Shaping a nanobody against a colicin D immunity domain protein

The starting design is a 115-residue nanobody with no well-defined resting place on its target, a colicin D immunity protein domain-containing protein from Opitutus sp. ER46. All structures and binding effects here come from computer prediction rather than experiment.

Target: MSRPLGILEEGKMKKIHKDCIKKYIELIGQYDSGDIDASAFEVLYIRKFKRESIDLPKDVFEELDRLFGDVDAYSPDDRDRVIGSIDEGALRMSAKRTLSALRLVCGIT

Starting nanobody: EVQLVESGGGLVQAGESLRLSCAASGSLEDFKRLGWYRQPPGKQREGVAAILALDKPKYAESVKGRFAISKANAKNTVYLQMNSLRPEDTAVYYCKVYLLGRDYWGQGTQVTVSS

Numbering is sequential along each chain, with no antibody scheme. Each mutant is compared with the working design, the best so far.

Problem: The binder's Leu52, in CDR2, has no assignable partner. Is it true that L52R would impair recognition?

Solution: Not true; predicted recognition improves. The nanobody settles into place, with Arg52 against the target's Asp72 and hydrogen-bonded to its Ile83 backbone. A polar side chain probably suits this acidic spot better than leucine. L52R enters the working design.

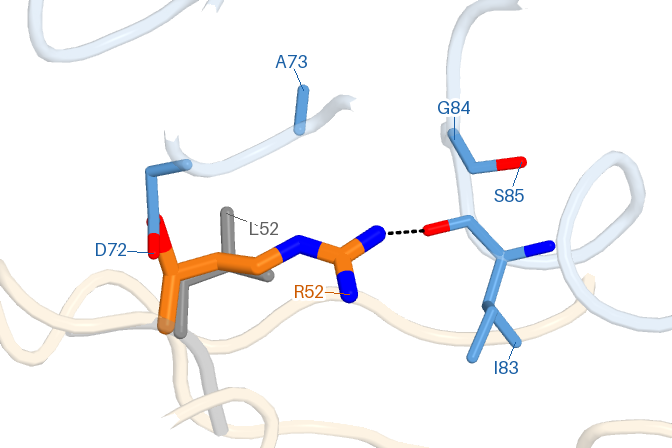
L52R near the target's Asp72 and Ile83, with the old side chain gray, the new one orange and target residues blue. Only one of the repeated predictions is pictured each time, with dashes for its possible hydrogen bonds; some don't hold up in repeat predictions, and the text doesn't count them.

Problem: Lys96, in CDR3, forms a salt bridge with the target's Asp80. Does the K96S mutant bind more tightly?

Solution: No; predicted binding is weaker, and the placement becomes uncertain. Serine is short and neutral, so it presumably cannot replace the charge pair. Lys96 stays.

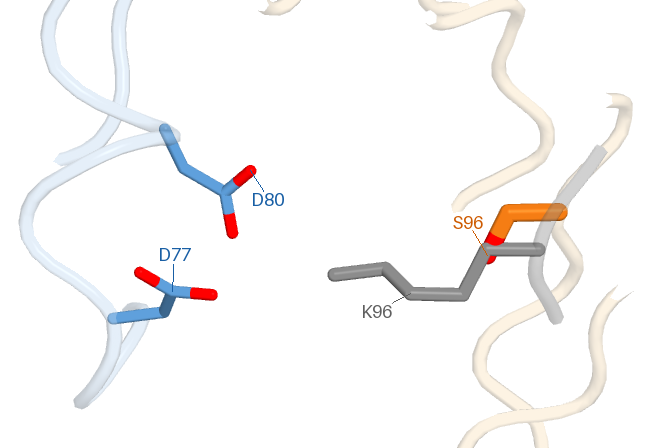
K96S with the target's Asp77 and Asp80.

Problem: Tyr59, in CDR2, grazes the target's Val82 and Ile83. What would you expect Y59R to do to binding?

Solution: Probably weaken it, going by the prediction, which finds no reliable docking. A charge may fit poorly beside these hydrophobic residues, though such faint contact explains little. Tyr59 stays.

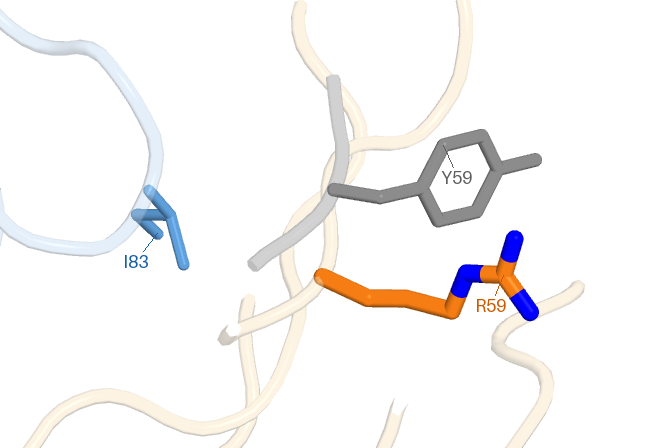
Y59R with the target's Ile83.

Problem: Ala53, in CDR2, rests on the target's Phe68, and its backbone hydrogen-bonds to Asp72. Does A53V bring stronger binding?

Solution: No; modelled binding about matches the working design. Valine keeps both interactions and also leans on Asp72. The backbone bond needs no particular side chain, which may explain the tolerance. Ala53 stays.

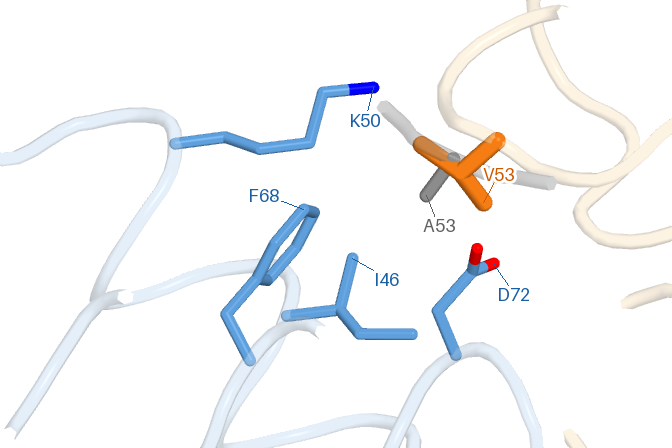
A53V with the target's Phe68 and Asp72.

Problem: Ala50, in CDR2, lightly brushes the target's Ile83. True or false: A50Y would impair recognition.

Solution: True, predicted recognition suffers, and no dependable binding arrangement remains. There may be too little room for a ring. Ala50 stays.

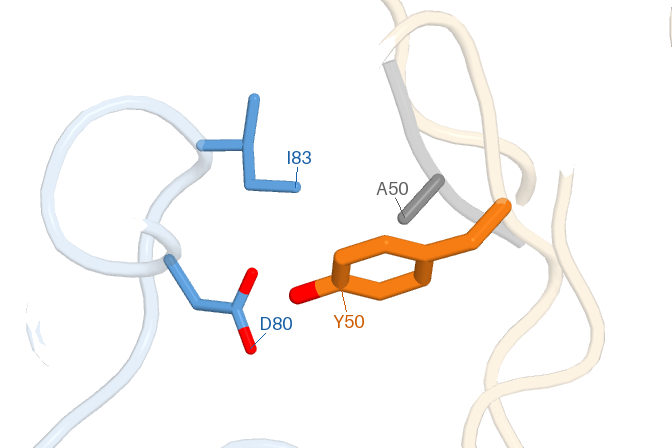
A50Y with the target's Asp80 and Ile83.

Problem: Arg33, in CDR1, pairs with the target's Glu42 and hydrogen-bonds to its Tyr74 backbone. Does the R33K mutant bind more tightly?

Solution: No, computed binding is essentially unchanged. Lysine only skims Tyr74 and Ser75, and the binder's Ala53 leaves Phe68. However, its Leu54 gains contact and a backbone hydrogen bond with Asp72, and its Tyr98 meets Pro76, perhaps compensating. Arg33 stays.

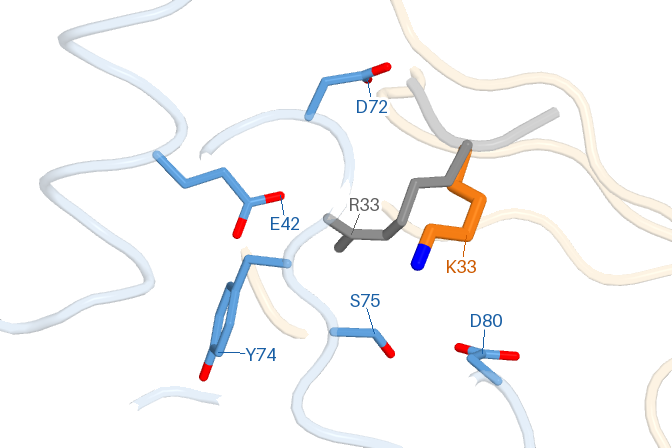
R33K with the target's Glu42, Tyr74 and Ser75.

Problem: Leu54, in CDR2, lies against the target's Phe68. What, if anything, should L54A do to binding?

Solution: Probably nothing, according to the prediction. Alanine still reaches Phe68, while the neighboring Ala53 gains contact with the target's Ile46 and a backbone hydrogen bond to Lys50. Leucine's bulk seems dispensable, but with no gain, Leu54 stays.

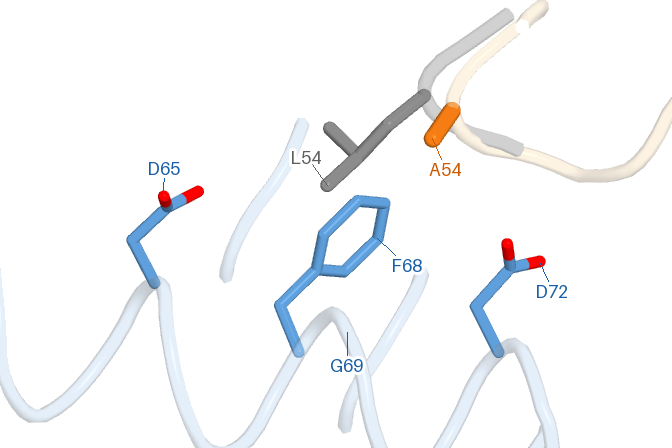
L54A with the target's Phe68 and Asp72.

Problem: Back at the binder's Ala50, just touching the target's Ile83, does A50F bring stronger binding?

Solution: No, predicted binding weakens and the docking is again unresolved. Phenylalanine lacks tyrosine's hydroxyl, so their shared bulk is the likelier obstacle. Ala50 stays.

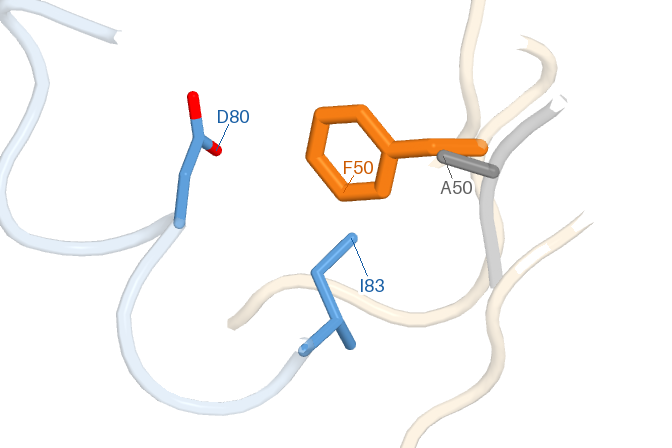
A50F with the target's Asp80 and Ile83.

Problem: The binder's Leu54 contacts the target's Phe68. Is it true that L54S would impair recognition?

Solution: Not true; modelled recognition holds steady. Serine keeps Phe68 and hydrogen-bonds to Asp72. The binder's Ala53 makes the same gains as with L54A, and its Trp105 meets Arg79. This position apparently accepts small and polar residues too. Leu54 stays.

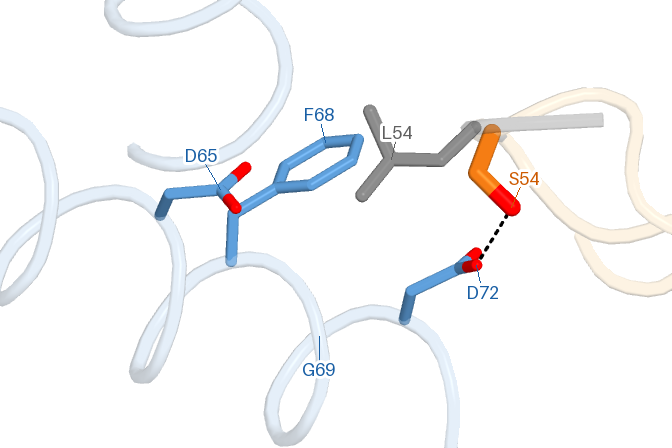
L54S with the target's Phe68 and Asp72.

Problem: Lys58, in CDR2, makes glancing contact with the target's Ile83. Does the K58I mutant bind more tightly?

Solution: No, predicted binding hardly changes. Isoleucine nestles against Ile83 and Gly84, and the binder's Lys32 bonds to the Tyr74 backbone. Its Arg33 trades Glu42 and Tyr74 for Ala73 and Asp80, while Arg52 loses its bond to Ile83. Gains and losses may cancel. Lys58 stays.

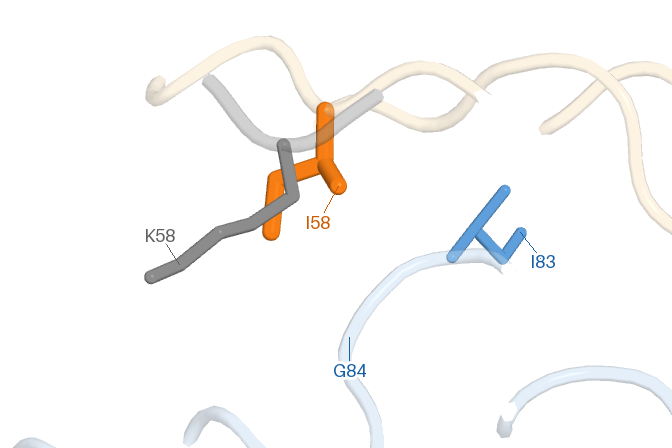
K58I with the target's Ile83 and Gly84.

Problem: Tyr98, in CDR3, sits against the target's Glu42 and hydrogen-bonds to it. What would you expect from Y98R?

Solution: Much stronger binding is predicted. Arg98 forms a salt bridge with Glu42 and also lies against Pro76. The binder's Arg33 gives up Glu42 and bonds to the Ala73 backbone, Lys32 bonds to the Tyr74 backbone, and Ala50 closes on Ile83. The Arg52 bond to Ile83 and the Ala53 contact with Phe68 disappear. K58I causes similar shifts without benefit, so the new charge pair is the likely reason. Y98R joins L52R in the working design.

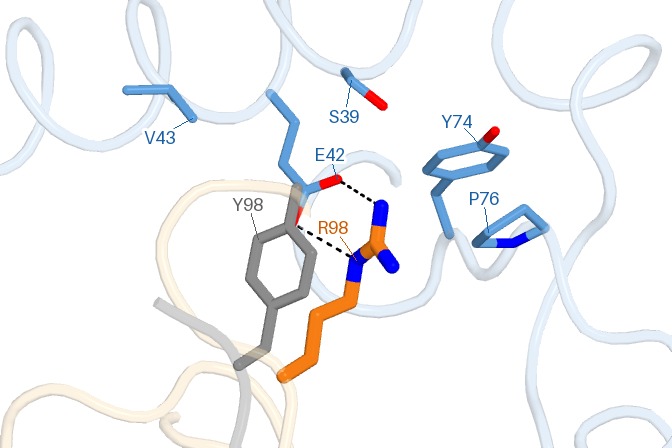
Y98R with the target's Glu42 and Pro76.

Problem: The binder's Lys96 now forms salt bridges with the target's Asp77 and Asp80. Does K96R bring stronger binding?

Solution: No, computed binding weakens sharply. Arginine keeps Asp80 but loses Asp77. The binder's Arg98 also leaves Pro76 and Ala50 leaves Ile83, though Ala53 regains Phe68. Charge alone seems insufficient; lysine's compact tip may fit between the aspartates better. Lys96 stays.

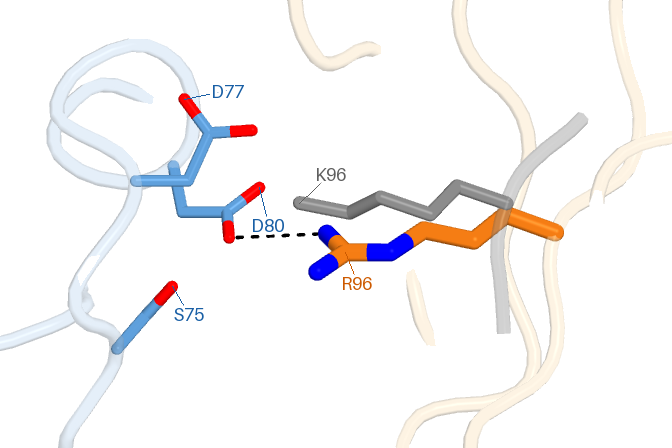
K96R with the target's Asp77 and Asp80.

Problem: Asp103, in CDR3, lies near the target's Asp77, which shares its negative charge. True or false: D103V would impair recognition.

Solution: True, and the predicted loss is large. Valine makes no lasting target contact. Removing a repulsion ought to help, so the contacts don't explain this; Asp103 might support its own loop. It stays.

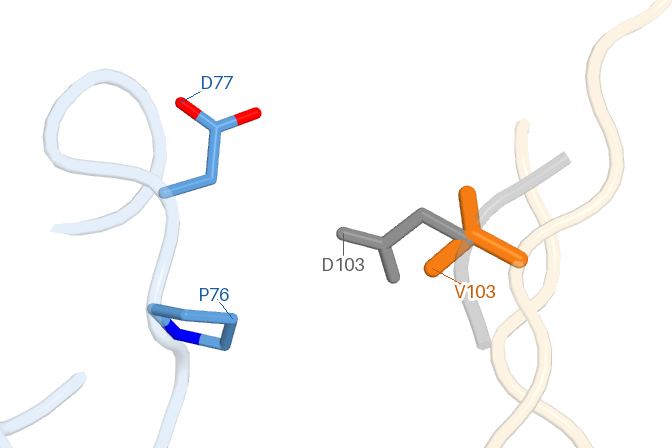
D103V with the target's Pro76 and Asp77.

Problem: Leu100, in CDR3, rests against the target's Val43. Does the L100Y mutant bind more tightly?

Solution: No; modelled binding is weaker. Tyrosine only grazes Val43, suggesting that a branched aliphatic chain fits this hydrophobic spot better than a flat ring. Leu100 stays.

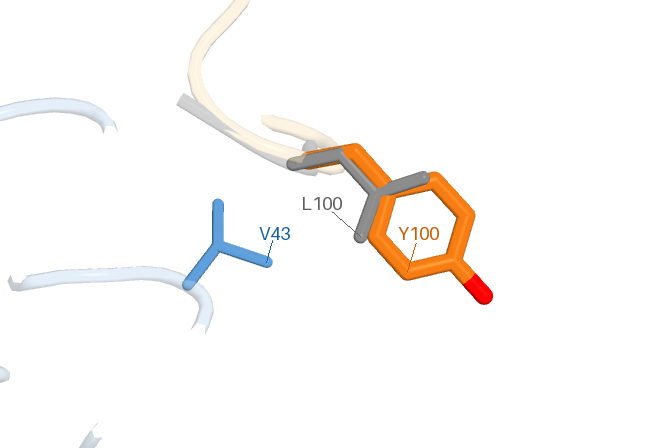
L100Y with the target's Val43.

Problem: The binder's Tyr59 skims the target's Val82 and Ile83. What, if anything, should Y59W do to binding?

Solution: Probably nothing, in the prediction. Tryptophan touches them just as lightly. The binder's Arg33 gains contact with Asp80 and a bond to the Ile83 backbone, and Arg98 bonds to Ser39, without net benefit. Given the Y59R result, aromatic character may be what counts. Tyr59 stays.

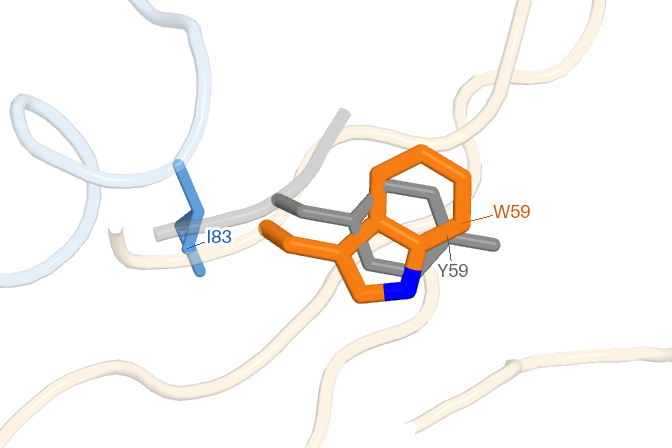
Y59W with the target's Ile83.

Problem: The binder's Arg52 now lies along the target's Asp72 and Ala73, forming a salt bridge with Asp72. Does R52T bring stronger binding?

Solution: Yes, stronger binding is predicted. Threonine sits against Asp72 and hydrogen-bonds to it, as does the backbone of the binder's Leu54. Arg33 meets Asp80, Arg98 bonds to Ser39, and Asp103 moves away from Asp77, though Ala50 loses Ile83. Since leucine fares worse than arginine, hydrogen bonding seems to be the need, and a short donor may let the loop sit closer. Thr52 enters the working design.

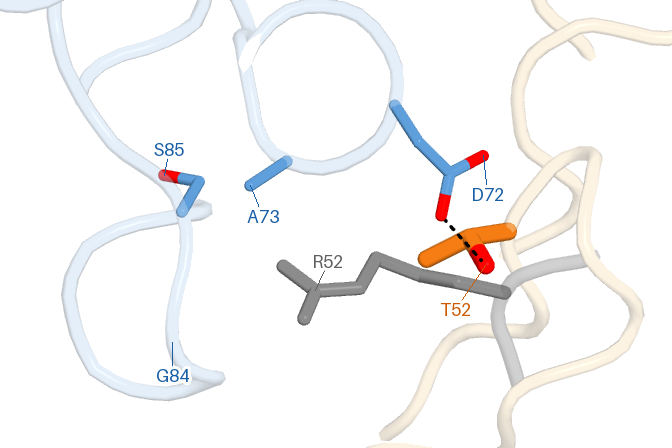
R52T with the target's Asp72 and Ala73.

Problem: The binder's Lys96 still bridges the target's Asp77 and Asp80. Is it true that K96T would impair recognition?

Solution: True, predicted recognition drops steeply. Threonine finds no steady partner, and the binder's Arg33, Tyr37 and Leu54 lose interactions with Asp80, Arg79 and Asp72, respectively. Its Glu29 and Asp30 pair with the target's Arg51 and Ala53 regains Phe68, but these apparently cannot replace the lysine. Lys96 stays.

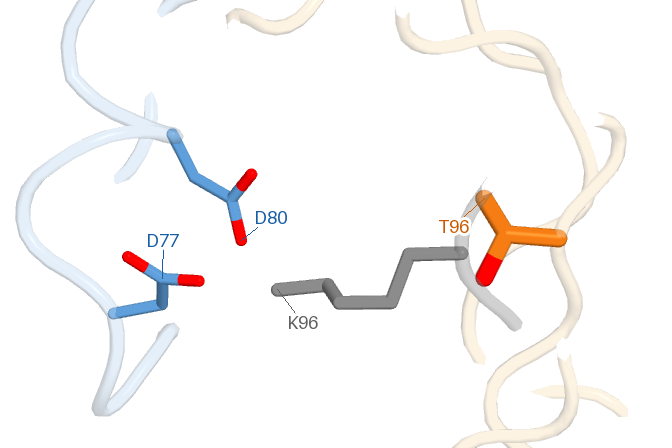
K96T with the target's Asp77 and Asp80.

The best design overall is L52T/Y98R, with a confidently modelled interface and far better predicted binding than the start.

Final nanobody: EVQLVESGGGLVQAGESLRLSCAASGSLEDFKRLGWYRQPPGKQREGVAAITALDKPKYAESVKGRFAISKANAKNTVYLQMNSLRPEDTAVYYCKVRLLGRDYWGQGTQVTVSS

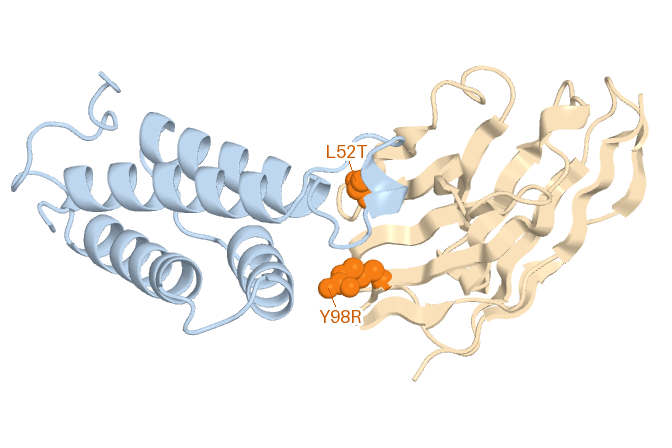
The final complex, with the target pale blue, the binder pale orange and the side chains that differ from the start as orange spheres.

The predictions favor a binder that meets this target's acidic residues with well-fitted positive charges and hydrogen bonds. They favor lysine specifically at binder position 96, for Asp77 and Asp80; arginine at 98, for Glu42, Ser39 and Pro76; and a short hydrogen-bond donor at 52, for Asp72, backed by the main chain at 53 and 54.

Around these, the binder's Lys32 pairs with Glu42 and bonds to the target's backbone, Arg33 and Tyr37 engage Asp80, and Tyr37 and Trp105 rest against Arg79. Positions 33, 53, 54 and 58 tolerate the substitutions tried, without gain.

The predictions also favor keeping a small residue at 50, an aromatic at 59, leucine at 100 and aspartate at 103. They argue against replacing Lys96, even with arginine, and against rings at 50, arginine at 59, tyrosine at 100 or valine at 103.